Researcher: The target is a bacterial carboxymuconolactone decarboxylase family protein.

Target sequence: MSSRVKELIAIGASVSANCRPCIKYHIGKAREVEIEEKEIQQAVAVGKMVRQGAASRMDEFLSSMIGDK

Starting minibinder sequence: SSDSPSAEEVFEKLLERFASGEDPNTALAWLLRNPEKVAKLVEAFRELVSEGELDEQIGFQFLALLAEATDDEDAKKEASSVLQEFKERLKSKS

Modeller: All structures and binding effects here are computed estimates that only experiments could confirm.

Researcher: What do F18V and L65N do to the binder?

Modeller: This variant is expected to be a stronger binder, and it becomes the baseline. In helix 4, L65 lies against the target's S16 and A54. N65 keeps the A54 contact and hydrogen-bonds to S16, plausibly a better match for a small polar neighbour. In helix 1, F18 rests on the target's M49, whereas V18 only grazes V46. The binder's E8 also gains hydrogen bonds to the target's S2. Neither substitution is tested alone, so the credit cannot be divided.

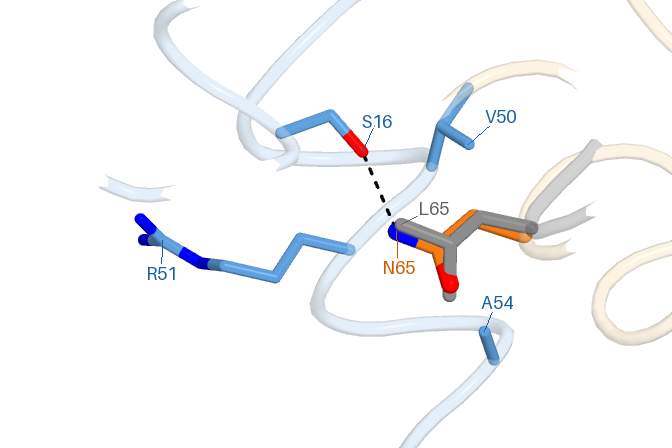
L65N beside the target's S16, V50, R51 and A54, with the old side chain gray, the new one orange and target residues blue. Throughout, dashed lines are the polar contacts of just the one model drawn; the text counts only contacts that most of the models share.

Researcher: What about P24L with I58F?

Modeller: That is expected to be a much weaker binder than the baseline. Position 24, in helix 2, touches the target's M49 either way. In helix 4, I58 nestles among the target's A13, A17, C19 and C22, and F58 loses A13. The binder's L28 and L54 lose hydrophobic contacts too, suggesting that the ring may be too bulky to seat properly.

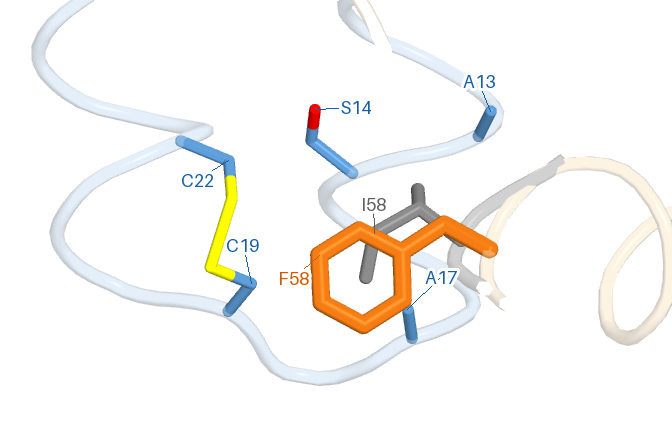
I58F with the target's A13, S14, A17, C19 and C22.

Researcher: And L14E together with E53R?

Modeller: A much weaker binder is expected. L14, in helix 1, covers the target's V46, a nonpolar contact that glutamate gives up. In the loop before helix 4, E53 forms a salt bridge with the target's K29 and a backbone hydrogen bond with H26, though it sits near the like-charged E7. R53 pairs with E7 but loses both links and approaches the positive K6, exchanging one repulsion for another.

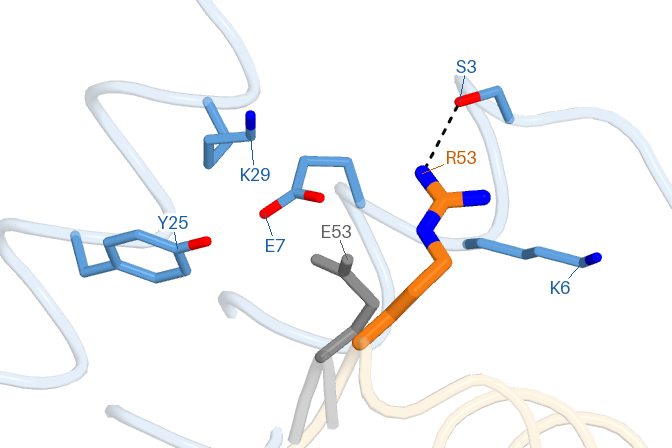
E53R with the target's S3, K6, E7, Y25 and K29.

Researcher: How does the combination of E12D, F62L and D71H fare?

Modeller: It is expected to bind much more weakly. F62, in helix 4, spreads over the target's G12, A13, S16 and V50, while leucine reaches only A13. That lost coverage is a likely cause. In helix 1, D12 keeps the salt bridge to the target's R4 but loses V5 and lies near the negative E39. The loop residue H71 adds a hydrogen bond to the target's R57, apparently too little to compensate.

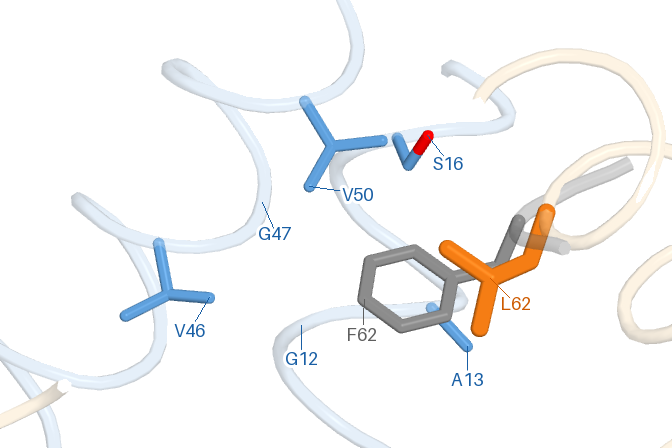
F62L with the target's G12, A13, S16, V46, G47 and V50.

Researcher: Suppose the substitutions are I58Y and D71Y.

Modeller: Then the binder is expected to be weaker. Y58 retains the target's C19 and C22 but loses A13 and A17, and the binder's L28 leaves the target's V50. Y71 stays against the target's R57 and adds a hydrogen bond to E60. Poorer packing at 58 may outweigh that gain at the edge.

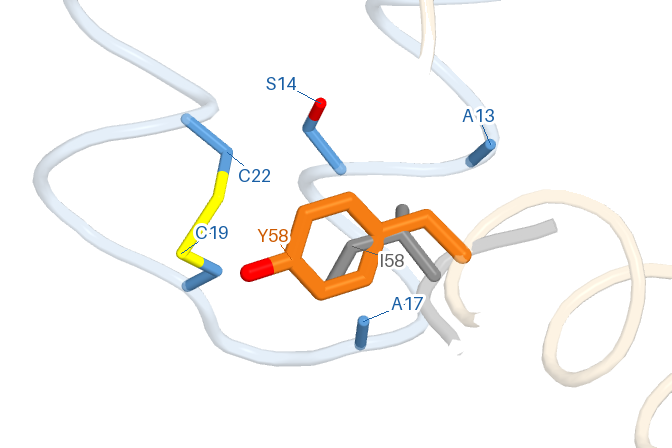
I58Y with the target's A13, S14, A17, C19 and C22.

Researcher: What happens with E53L, L54A and L66P?

Modeller: This variant is expected to be a far weaker binder, and it has no reliable predicted placement on the target. In the baseline, the loop residues E53 and L54 engage the target's K29 and A10 respectively, and L66 in helix 4 meets V50. Removing a charge, shortening a hydrophobic side chain and putting proline into a helix could each do harm.

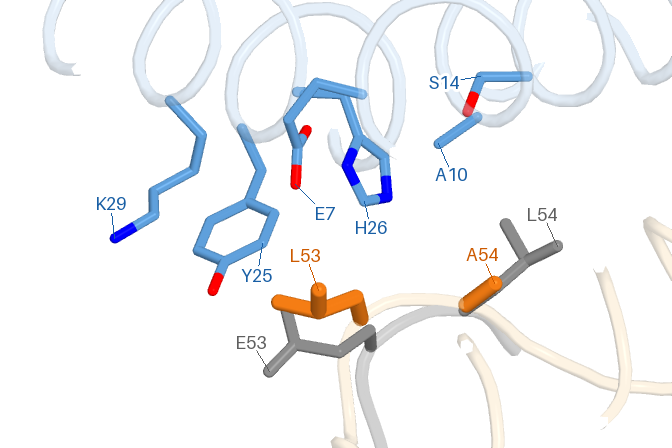
E53L and L54A with the target's E7, A10, S14, Y25, H26 and K29.

Researcher: What of E12I and L15A, both in helix 1?

Modeller: Binding is expected to be about the same, so the baseline stays. I12 loses the salt bridge and only brushes the target's R4 and L8, while A15 still touches Q42. The binder's E8 loses its hydrogen bonds to the target's S2, and the binder's F11 gains the target's A43. Neither the salt bridge nor the long side chain at 15 appears essential.

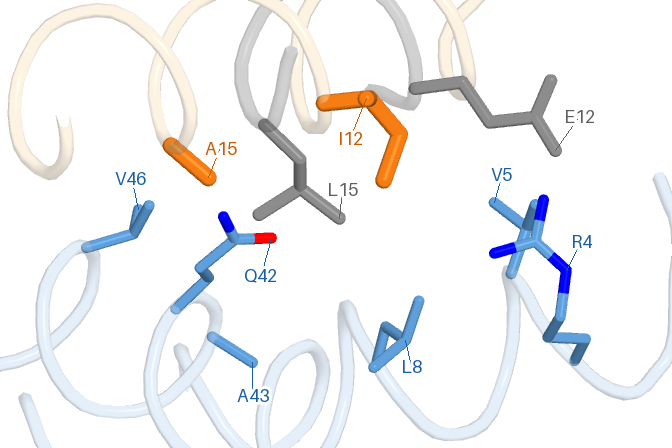
L15A and E12I with the target's R4, V5, L8, Q42, A43 and V46.

Researcher: And L54G with F62Q?

Modeller: The expectation is a far weaker binder. Its position on the target is too uncertain for new contacts to be described. Glycine removes the side chain that meets the target's A10 and probably loosens the loop. Glutamine puts a polar amide where F62 covers the largely nonpolar surface around the target's A13 and V50.

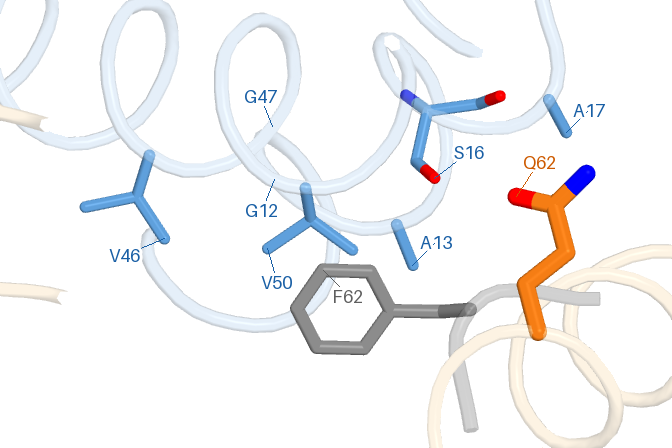
F62Q, laid onto the baseline's pose, with the target's G12, A13, S16, A17, V46, G47 and V50.

Researcher: How about F11H, L28Q and E53Q?

Modeller: Together they are expected to give a weaker binder. F11, in helix 1, lies on the target's V5, L8 and I9, and histidine loses V5. In helix 2, Q28 keeps the target's M49 but loses V50. Both bring polarity to greasy surfaces. Q53 gives up the salt bridge to the target's K29 and only skims E7 and H26.

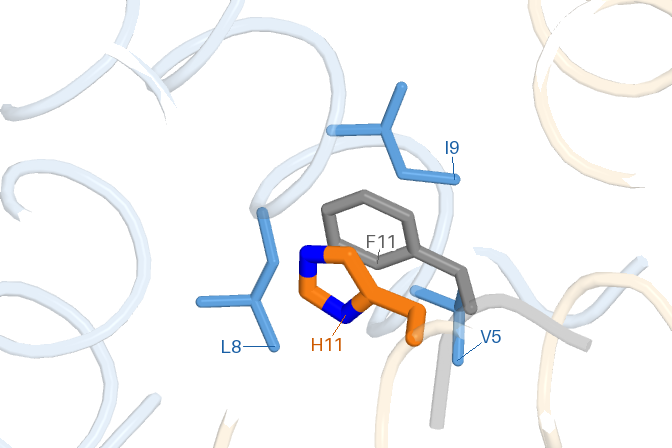
F11H with the target's V5, L8 and I9.

Researcher: What comes of E8R plus L66I?

Modeller: A weaker binder is expected. In helix 1, E8 hydrogen-bonds to the side chain and backbone of the target's S2. R8 keeps only the V5 contact, and I66 meets the target's V50 just as leucine does. The lost bonds may contribute, but they also vanish harmlessly with E12I and L15A, so the positive charge or isoleucine's poorer fit in a helix may matter.

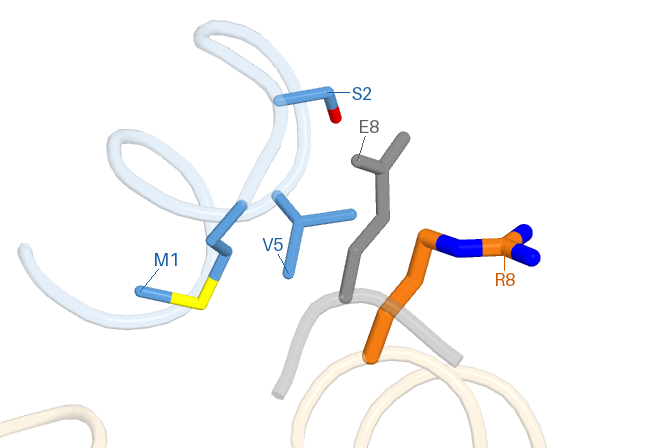
E8R with the target's M1, S2 and V5.

Researcher: What do N25Y and L66M change?

Modeller: The variant is expected to bind about as well as the baseline and is not kept. N25, in helix 2, has no lasting target contact, whereas Y25 lies against the target's M49 and G53 and hydrogen-bonds to their backbone. M66 preserves the contact with the target's V50. The binder's L28 loses V50, however, and its Q61 loses the target's A17, perhaps cancelling the gain.

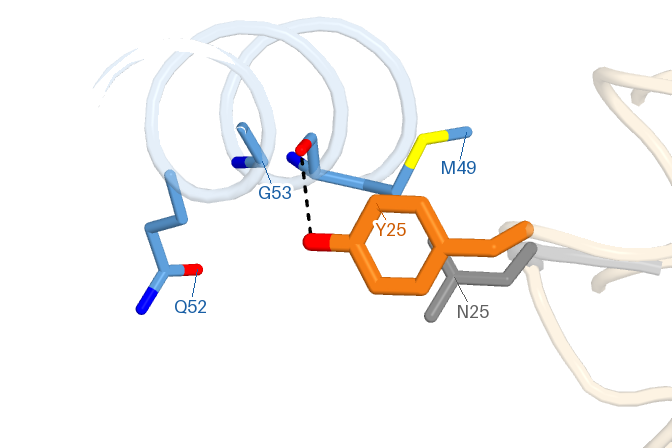
N25Y with the target's M49, Q52 and G53.

Researcher: And histidines, as L15H and I58H?

Modeller: That binder is expected to be weaker. H15 still touches the target's Q42. H58 keeps the target's A17, C19 and C22 but loses A13, as phenylalanine does. Since position 15 tolerates alanine, I suspect the polar ring at 58, although this pair does not isolate it.

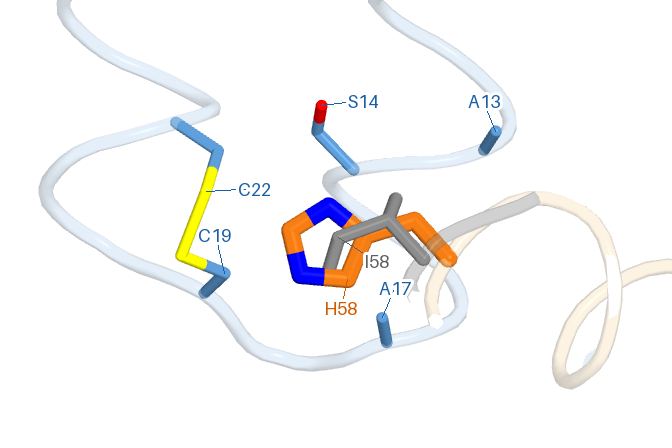
I58H with the target's A13, S14, A17, C19 and C22.

Researcher: What about P24D, I58V and F60A?

Modeller: This is expected to be a stronger binder, and all three substitutions enter the baseline. V58 retains isoleucine's partners on the target and adds S14, so a smaller branched side chain may settle in more closely. D24 still touches the target's M49, and position 60 in helix 4 has no stable target contact before or after. Either could also contribute, and the gain comes despite the binder's L28 losing the target's V50.

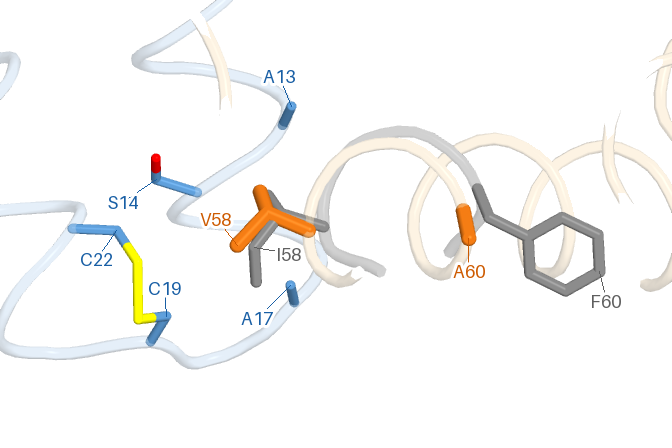
I58V and F60A, with the target's A13, S14, A17, C19 and C22.

Researcher: How do F45Y, L48F and A69E compare with that baseline?

Modeller: They are expected to make a much weaker binder. In helix 3, Y45 keeps the target's I9 and A13 and adds a hydrogen bond to the I9 backbone, while F48 keeps M1, K6 and I9. In helix 4, E69 adds contacts with the target's V50 and A54 and hydrogen bonds to the G53 and A54 backbone. The binder's A44 loses the target's M1, and F62 loses G12. The contacts do not explain so large a drop, though crowding or buried polar groups might.

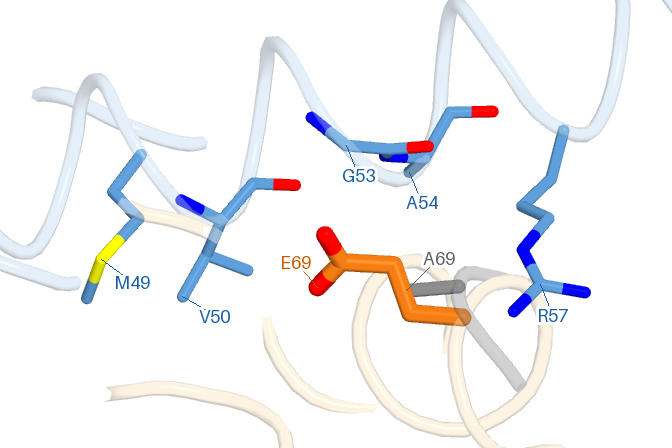
A69E with the target's M49, V50, G53, A54 and R57.

Researcher: And the binder substitutions R17K and L90I?

Modeller: A stronger binder is expected, and both are carried forward. Neither position 17 in helix 1 nor position 90 in helix 5 holds a steady target contact, before or after. Elsewhere, the binder's V18 gains the target's Q42 and A45, and L28 regains V50. Any benefit is presumably indirect, perhaps through how the helices settle.

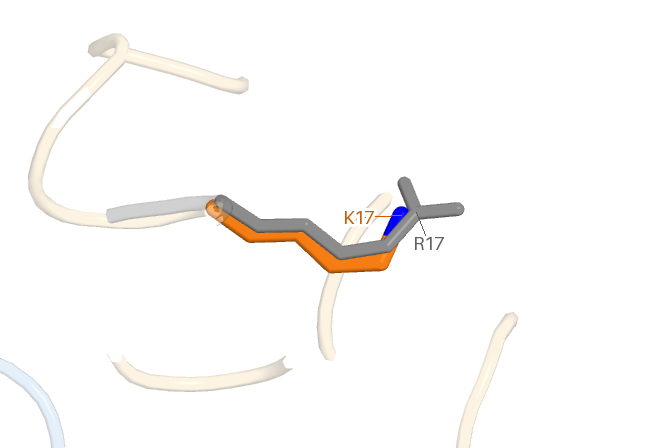
R17K, with no target residue close enough to be drawn.

Researcher: What follows from L41F with Q61G?

Modeller: Expected binding is essentially unchanged, and the baseline stands. Position 41, in helix 3, makes no persistent target contact with either side chain. Q61, in helix 4, rests against the target's A17, which glycine hardly reaches. The binder's F45, V58 and F62 also lose some contact, so the packing seems to tolerate modest loosening.

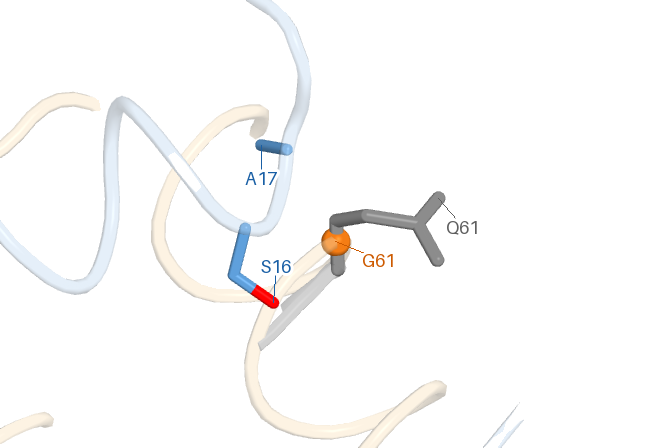
Q61G with the target's S16 and A17.

Researcher: What about E53H and E85A?

Modeller: This variant is expected to be a weaker binder. H53 hydrogen-bonds to the target's E7 but gives up the salt bridge to K29, and the binder's E47 loses its bridge to the target's K6. Position 85, in helix 5, has no steady target contact either way. The lost charge pairs are a plausible cause, as every variant replacing E53 fares worse, albeit alongside other substitutions.

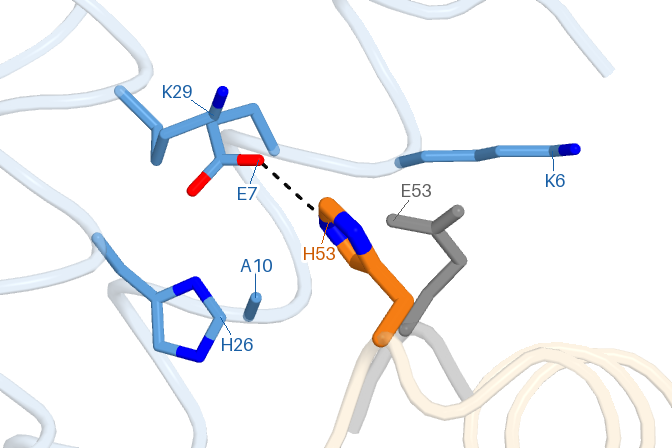
E53H with the target's K6, E7, A10, H26 and K29.

Researcher: And A19L with V58Y?

Modeller: A much weaker binder is expected. Y58 keeps the target's A17 and C22 but loses A13, S14 and C19. In helix 1, L19 adds the target's K38 and a backbone hydrogen bond to Q42, yet the binder's V18 loses the target's Q42, A45 and V46. Either larger side chain could be pushing the surfaces apart.

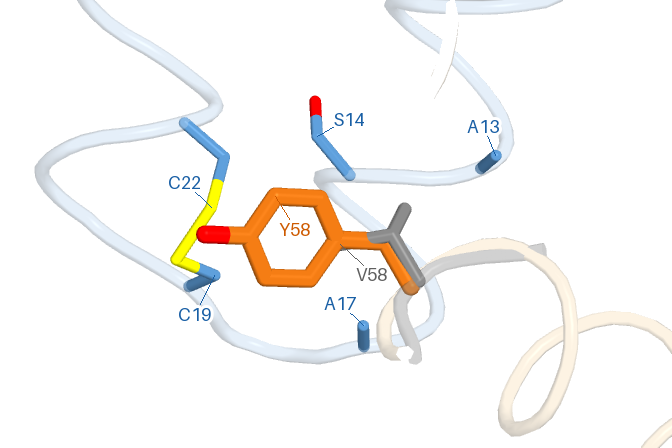
V58Y with the target's A13, S14, A17, C19 and C22.

Researcher: What if V58Y is paired with L28Q?

Modeller: That too is expected to bind much more weakly. Y58 keeps the target's A13 this time but still loses S14 and C19, and Q28 loses the target's V50. The binder's D24, A44 and E47 also lose contacts. Every variant with a ring at 58 fares worse whatever accompanies it, which suggests a site with little spare room.

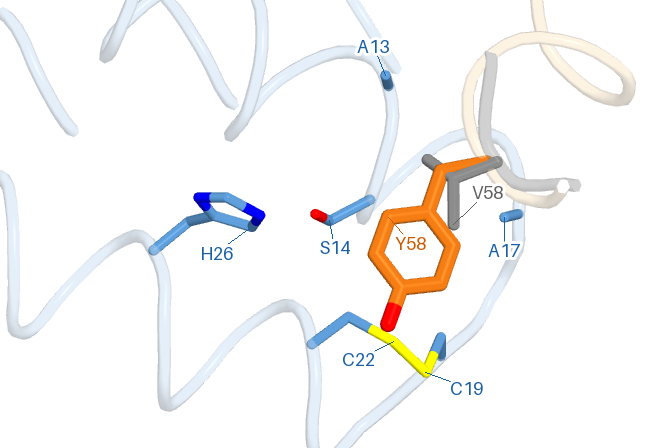
V58Y with the target's A13, S14, A17, C19, C22 and H26.

Researcher: Which design is best overall, and what does this target want?

Modeller: The best carries R17K, F18V, P24D, I58V, F60A, L65N and L90I. It is expected to be a much stronger binder than the starting design, with a confidently predicted interface.

Its sequence is: SSDSPSAEEVFEKLLEKVASGEDDNTALAWLLRNPEKVAKLVEAFRELVSEGELDEQVGAQFLANLAEATDDEDAKKEASSVLQEFKERIKSKS

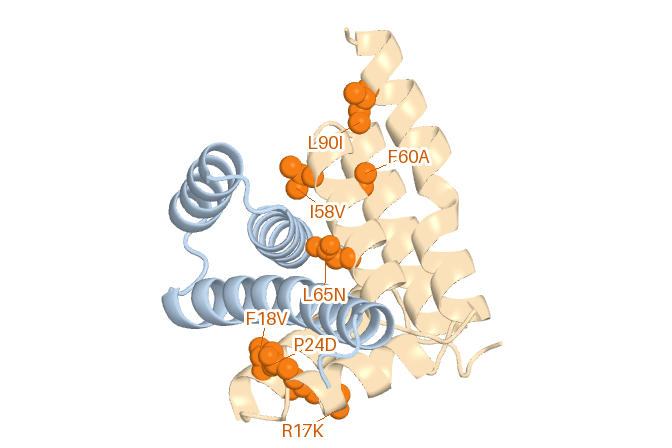
The final complex, with the target pale blue, the binder pale orange and side chains that differ from the start as orange spheres.

Modeller: The predictions favor a closely fitted hydrophobic centre. That means a small branched residue at binder position 58 against the target's A13, S14, A17, C19 and C22, and phenylalanine at 62 over G12, A13, S16 and V50. The binder's F11, F45, L48 and L54 cover the target's first helix, while L14, V18, L28 and L66 supply nonpolar partners for its V46, M49 and V50.

Around that centre, they favor asparagine at 65 for the target's S16, glutamate at 53 for K29 and glutamate at 8 near S2. Binder positions 12, 15 and 61 look more forgiving. The predictions argue against rings at 58, polar or shortened replacements in the hydrophobic centre, proline at 66, and enlarging side chains just to add contacts. Because the substitutions come in groups, each of these preferences remains an inference.